Student: An arginine sits in a target loop between a strand and a helix, within reach of several binder helices. What surrounds it? The target is a universal stress protein from Roseobacteraceae, and the design is a 91-residue minibinder.

Target: MEVMTKTVLCAIDGSLHDQEAIRLSVAIAAGMDAKLNLLAVDHVNFDGRSAPVHELGHQKVQELLTKSRDIAIEAGCPDPRMTAVAGRDIARAILNYAEEQHVDHIVLGTGEKMFVERLLIGSVSHDVVLGAHCGVSVAR

Starting binder: DRLARVRELMPFLEALLAAYKAARAAGDEDDEETTYLFRQALRTLDRIELVLSRAYFEGEISAEEYAARYQRIDNDPDVQRVYRRYARERQ

Here is the predicted structure of the unmutated complex.
Amino acid sequence: MEVMTKTVLCAIDGSLHDQEAIRLSVAIAAGMDAKLNLLAVDHVNFDGRSAPVHELGHQKVQELLTKSRDIAIEAGCPDPRMTAVAGRDIARAILNYAEEQHVDHIVLGTGEKMFVERLLIGSVSHDVVLGAHCGVSVAR
Amino acid sequence: DRLARVRELMPFLEALLAAYKAARAAGDEDDEETTYLFRQALRTLDRIELVLSRAYFEGEISAEEYAARYQRIDNDPDVQRVYRRYARERQ
Repeated sequence: MEVMTKTVLCAIDGSLHDQEAIRLSVAIAAGMDAKLNLLAVDHVNFDGRSAPVHELGHQKVQELLTKSRDIAIEAGCPDPRMTAVAGRDIARAILNYAEEQHVDHIVLGTGEKMFVERLLIGSVSHDVVLGAHCGVSVAR
Repeated sequence: DRLARVRELMPFLEALLAAYKAARAAGDEDDEETTYLFRQALRTLDRIELVLSRAYFEGEISAEEYAARYQRIDNDPDVQRVYRRYARERQ
């Protein structure tokens, strides 16, 4: 019976926490002897029957992934994978991608806060932690 | 081939949407069976969205084809019903 190569998924969003999340994901991937996949989710906004609007678009998503790859390489991951998806709900996109790819560990930043100044966890991170079927780390 | 994957998922989505519509008509929208079908339809829609957007970001389809396919799915009244319930539950 063959052992499948493990995967660590690091979700990035362009926030100032991306660098810490990427560095943590490199360390976890090294410790697990796993490949690293950097995931960008382009949030799709919509309000019913209006055409959906992608927040970032193709160019900005690629720039974000390229910046994140460079951080991962500098941190010691020689060949990080990069993936872009779009989703109407960022947490569901992360969870569904992780399930489809049989991800063994998810790493997130804390995300942006809404209405309350707290450094514990954002809404995307909260939903991912509650919904994941694998380990989750949240970088500060 | 990601478009082949979308073609595989579409009949499954259509069956779930039909089952969800029938369950809503036969009972309470919030009962267990109807809620299960809602969640499966939403999950299937999420999977199609992931596969289609990957095809777009990886250059397998043009921006025009991506938009047309996304719009076709989004314009289905049965799909819209799923997303309206999702929006209600997130309030």

Tutor: That is the target's Arg88. Binder helix 2 lies across the neighbouring target strand, around Val85, and the target helix carrying Arg92 and Asn96. Binder helices 3 and 4 reach the target's loops. Every structure and effect on binding discussed here comes from computational prediction, with nothing measured.

Student: What does p.Leu50Arg do in binder helix 2?

Tutor: It is predicted to impair binding. Leucine rests against the target's Val85, Ala93, Asn96 and Tyr97. Arginine gives up Ala93 and Tyr97 and forms a salt bridge with target Glu100, which apparently does not repay placing a charge on this largely nonpolar patch. The starting design remains the current lead.

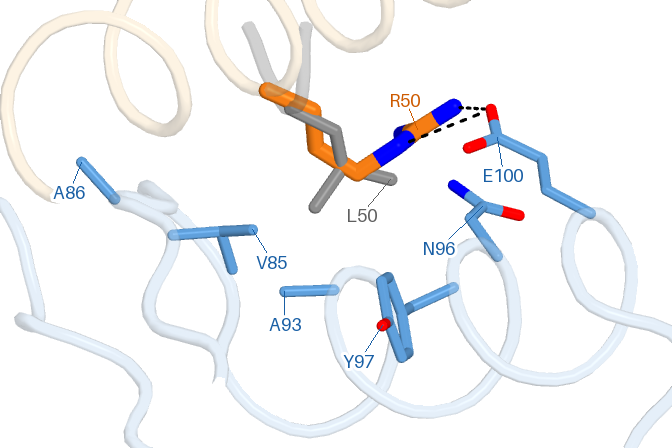
The site of p.Leu50Arg, with the old side chain gray, the new one orange and target residues, including Val85, Tyr97 and Glu100, blue. Dashes in these pictures mark polar contacts in a single prediction; the text goes by what most predictions agree on, which may be fewer bonds.

Student: And p.Phe57Leu, farther along that helix?

Tutor: This candidate comes out far behind in the prediction. The phenyl ring touches the target's Asp42, His58, Val61, Ala84 and Val85. Leucine keeps the backbone hydrogen bond to His58 but packs only against the strand from Ala84 to Ala86, so it is probably too small to span the site.

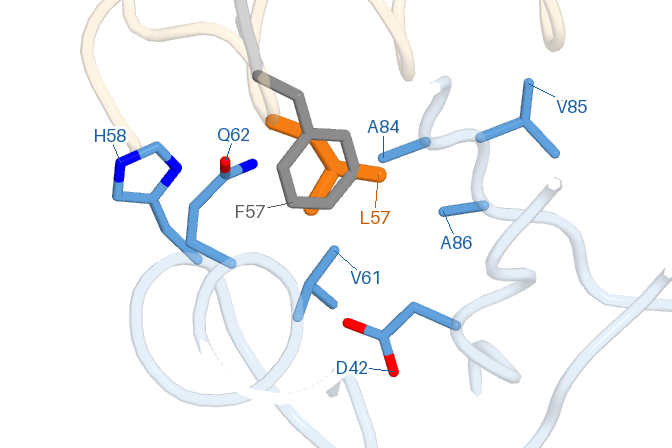
Mutation p.Phe57Leu among target residues including Asp42, His58, Val61 and Val85.

Student: What about p.Arg47Tyr, also in helix 2?

Tutor: Predicted binding is about the same. Arginine only grazes target Glu100, and tyrosine finds no lasting partner, so little is lost or gained.

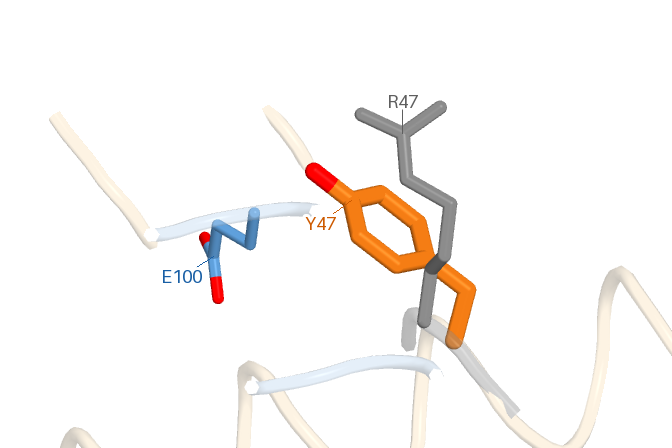
Mutation p.Arg47Tyr beside target Glu100.

Student: How does p.Tyr70Leu fare in helix 3?

Tutor: It underperforms in silico. Tyrosine lies against the target's Pro52 and Arg88 and hydrogen-bonds to the arginine. Leucine retains only Pro52, which suggests that the ring's reach or its hydroxyl is useful here.

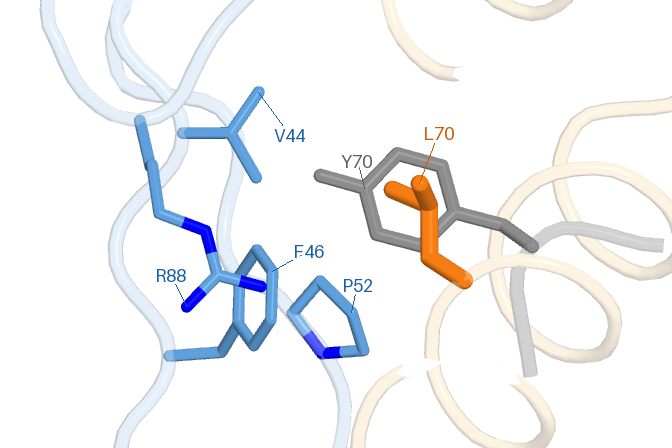
Mutation p.Tyr70Leu with target Val44, Phe46, Pro52 and Arg88.

Student: Back in helix 2, what happens with p.Leu50Thr?

Tutor: It comes out roughly level in the prediction. Of leucine's target partners, threonine keeps only Val85. Lost packing alone therefore seems a poor explanation for the arginine result, and charge or bulk is likelier.

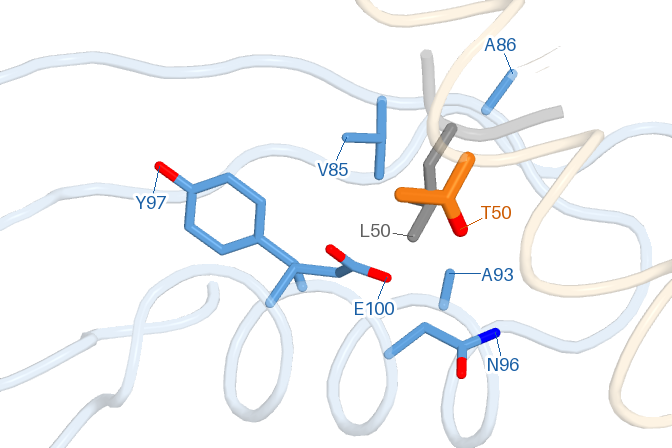
Mutation p.Leu50Thr facing target Val85, Ala93, Asn96 and Tyr97.

Student: And p.Phe57Leu + p.Tyr66Phe, across helices 2 and 3?

Tutor: The pair is predicted to destabilize the complex severely. It removes the binder's Phe57 ring and the hydroxyl of Tyr66, a residue that hydrogen-bonds to target His54. The binder cannot be placed reliably, so its new contacts are unknown, though p.Phe57Leu is already very costly alone.

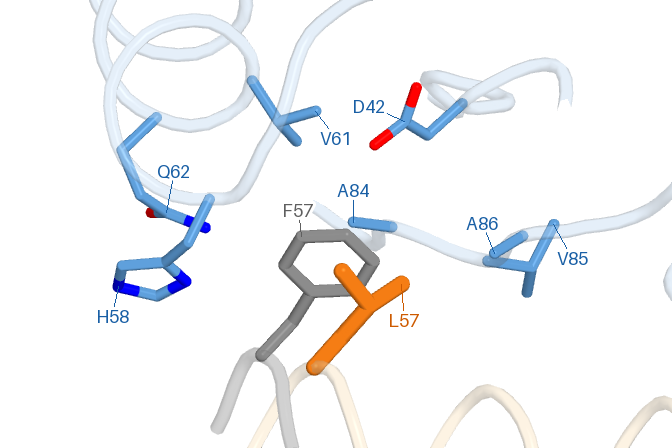
The p.Phe57Leu site with target His58, Val61, Ala84 and Val85.

Student: What of p.Glu49Lys + p.Tyr86His, in helices 2 and 4?

Tutor: Together they are predicted to diminish binding sharply. Binder Glu49 forms a salt bridge with target Arg88 and hydrogen-bonds to its backbone, whereas lysine puts positive charge beside it. Histidine loses tyrosine's hold on the target's Asp89 and Arg92. Both changes plausibly hurt, but their shares cannot be separated.

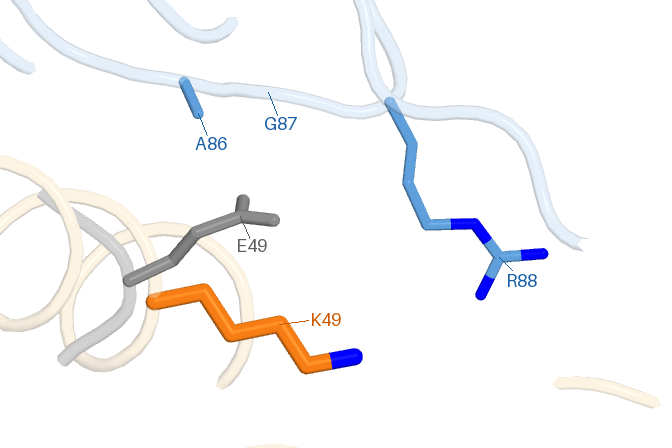
Mutation p.Glu49Lys near target Ala86, Gly87 and Arg88.

Student: How about p.Arg54Gly + p.Phe57Leu, both in helix 2?

Tutor: This candidate underperforms badly in silico. Glycine gives up arginine's packing against the target's Thr83, Val85 and Tyr97, and leucine again misses target Asp42 and Val61. Glycine may also loosen the helix, but the missing ring could be explanation enough.

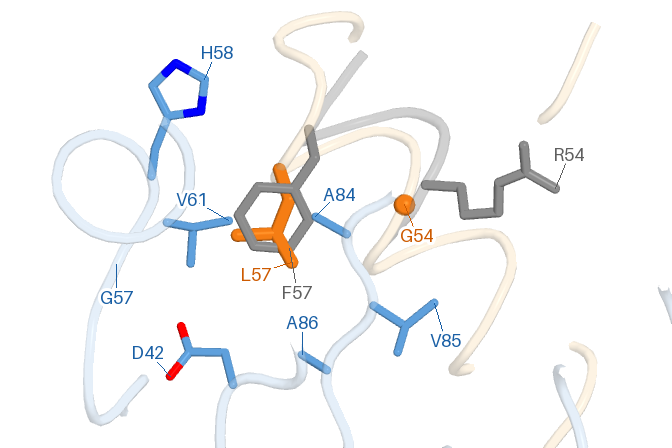
Mutations p.Arg54Gly + p.Phe57Leu with target Asp42, His58, Val61 and Ala84.

Student: What does p.Arg54Gln do alone?

Tutor: It leaves predicted binding essentially unchanged. Glutamine still touches target Val85 while releasing Thr83 and Tyr97, so arginine's extra length and charge appear dispensable.

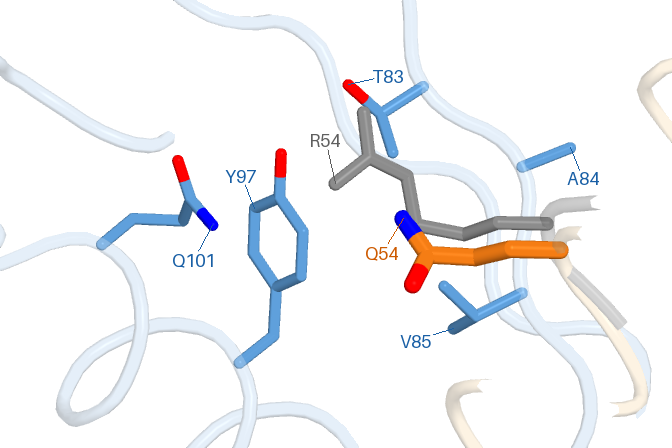
Mutation p.Arg54Gln alongside target Thr83, Val85 and Tyr97.

Student: And p.Arg47Gly?

Tutor: It about matches the current lead in silico. Only a glancing touch on target Glu100 disappears, while binder Arg90 gains a salt bridge to target Asp89. The mutation is not kept.

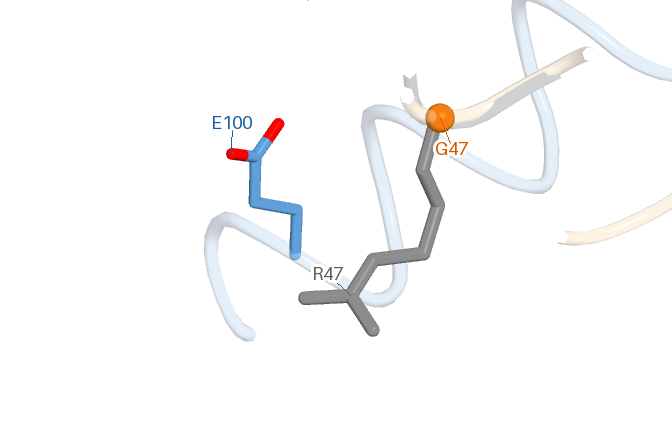
Mutation p.Arg47Gly next to target Glu100.

Student: What follows from p.Tyr66Ser in helix 3?

Tutor: It is predicted to destabilize the complex. Like tyrosine, serine touches and hydrogen-bonds to target His54, but the binder shifts, parting its Leu50 from target Tyr97 and its Arg54 from target Thr83. The larger ring may help set how the binder sits.

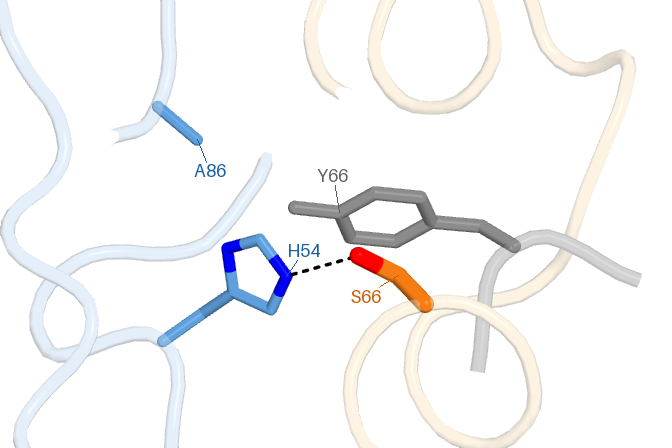
Mutation p.Tyr66Ser with target His54 and Ala86.

Student: What about p.Asp46Thr + p.Tyr56Trp in helix 2?

Tutor: The pair is predicted to improve binding and becomes the current lead. Aspartate's salt bridge to target Arg92 and hydrogen bond to Asn96 give way to threonine packing against both. Tryptophan keeps tyrosine's contact with target His58 and extends to His54. Binder Arg43 also gains a backbone hydrogen bond with target Asn96, and binder Arg90 a salt bridge with target Asp89. Broader packing may explain the gain, but neither mutation is tested alone.

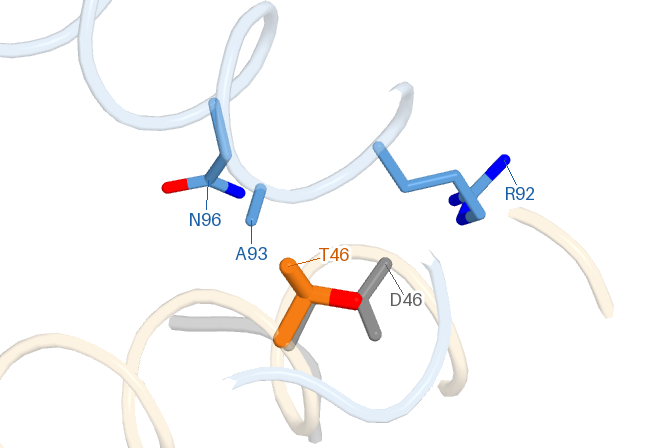
Mutation p.Asp46Thr against target Arg92, Ala93 and Asn96.

Student: With those carried forward, what does p.Asp74Asn do in helix 3?

Tutor: It comes out ahead in the prediction and joins the current lead. The salt bridge to target Arg88 becomes a hydrogen bond, and asparagine settles against target Phe46. The binder's Gln71 and Asn75 now touch that ring too, and Gln71 hydrogen-bonds to the backbone of target Ser50. A neutral amide probably suits this aromatic neighbour better than a carboxylate does.

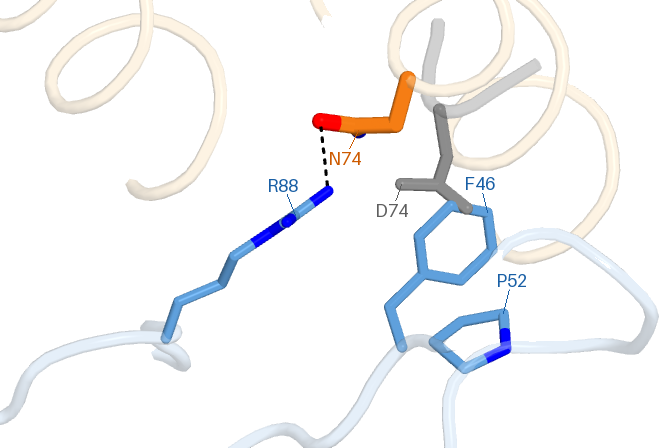
Mutation p.Asp74Asn amid target Phe46, Pro52 and Arg88.

Student: How does p.Arg47Tyr fare on this background?

Tutor: Now it is predicted to impair binding greatly. In the current lead, binder Arg47 hydrogen-bonds to target Asn96, including its backbone, and forms a salt bridge with Glu100. Tyrosine touches and hydrogen-bonds to Glu100 but loses Asn96 and the charge pairing. The once harmless mutation seems costly because this arginine has become part of the interface.

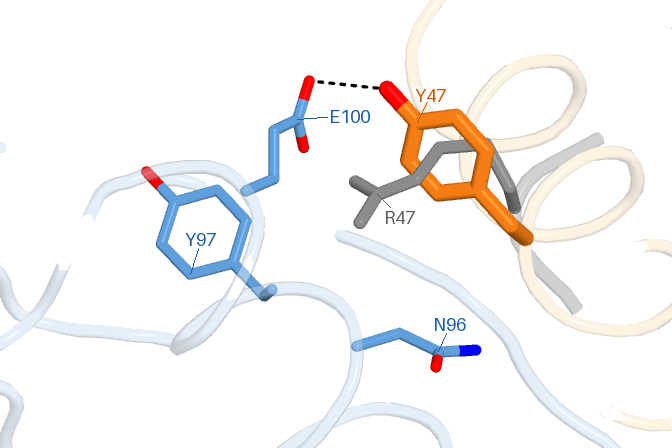
Mutation p.Arg47Tyr with target Asn96, Tyr97 and Glu100.

Student: And p.Arg43Leu + p.Ser53Gly, along helix 2?

Tutor: That candidate comes out far behind in the prediction. Leucine loses arginine's salt bridge to target Glu99 and its backbone hydrogen bond with Asn96. Glycine loses serine's close fit against the target strand and its hydrogen bond to the Ala86 backbone. Either loss could matter.

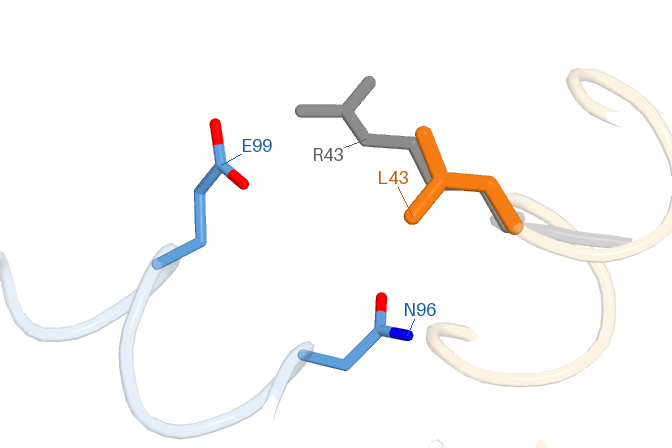
Mutation p.Arg43Leu near target Asn96 and Glu99.

Student: What happens with p.Phe57Leu + p.Tyr83Ser, in helices 2 and 4?

Tutor: They are predicted to diminish binding. Leucine again falls short of the target's Asp42 and Val61, and serine only brushes target Arg88, where tyrosine lies against it. The contacts do not clearly explain why the setback is milder than with p.Phe57Leu alone on the starting design.

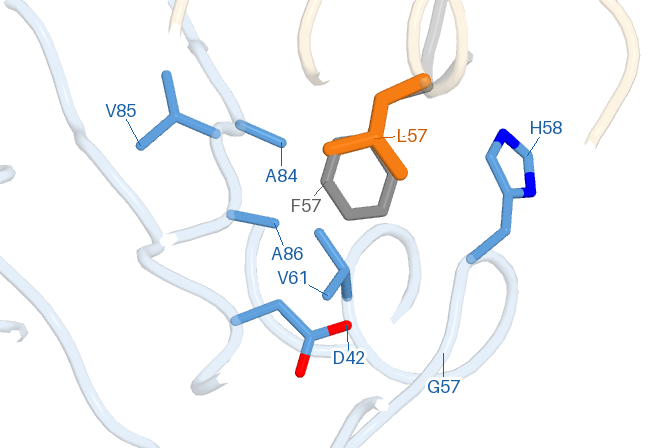
Mutation p.Phe57Leu beside target Asp42, His58, Val61 and Val85.

Student: And p.Leu50Phe + p.Tyr83Arg, in the same helices?

Tutor: They underperform by a wide margin in silico. Phenylalanine trades target Ala93 for Glu100, and arginine still touches target Arg88 but brings a like charge. The binder's Leu42 also loses its packing on target Arg92, and Thr46 its hydrogen bond to it. Crowding and repulsion are plausible causes, though neither is isolated.

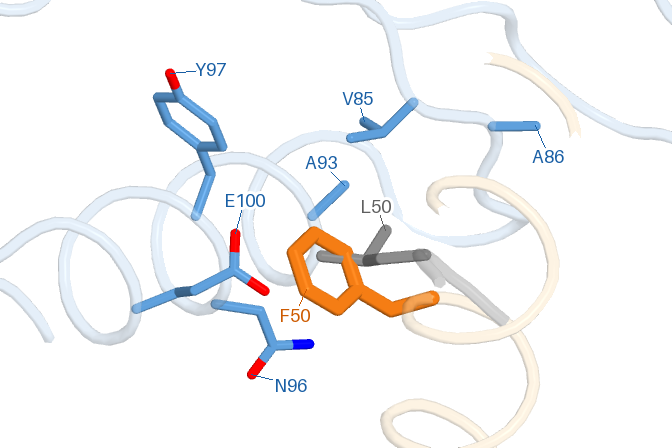
Mutation p.Leu50Phe facing target Val85, Ala93, Tyr97 and Glu100.

Student: Which design is best overall?

Tutor: The one carrying p.Asp46Thr + p.Tyr56Trp + p.Asp74Asn. It far outperforms the starting design in silico, and its interface is predicted with confidence.

Final binder: DRLARVRELMPFLEALLAAYKAARAAGDEDDEETTYLFRQALRTLTRIELVLSRAWFEGEISAEEYAARYQRINNDPDVQRVYRRYARERQ

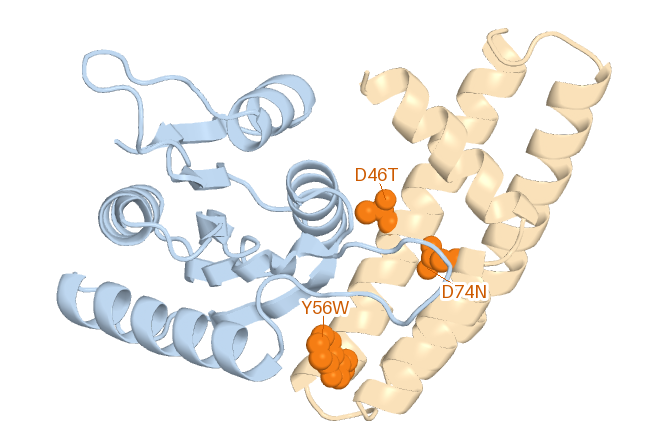
The final complex, with the target pale blue, the binder pale orange and the side chains changed by p.Asp46Thr + p.Tyr56Trp + p.Asp74Asn as orange spheres.

Student: So what does this target want from a binder?

Tutor: The predictions favor a helix 2 with a broad aromatic ring at binder position 57, bridging the target's strand and its His58 helix. Position 50 accepts leucine or threonine, and 54 arginine or glutamine. Binder Thr46 and Trp56 are favored as a pair, and Arg47 matters once it engages the target's Asn96 and Glu100. In helix 3, they favor tyrosines at 66 and 70 against the target's His54 and Pro52, and a neutral amide at 74 between its Phe46 and Arg88.

Evidence from paired mutations alone supports keeping the binder's Arg43 opposite target Glu99, its Ser53 and Glu49 as hydrogen-bond partners for the target backbone, and its Tyr83 and Tyr86 against the target's Arg88 and Arg92. The predictions argue against leucine at binder position 57 or 70, serine at 66, arginine at 50 and, more tentatively, any new positive charge beside target Arg88.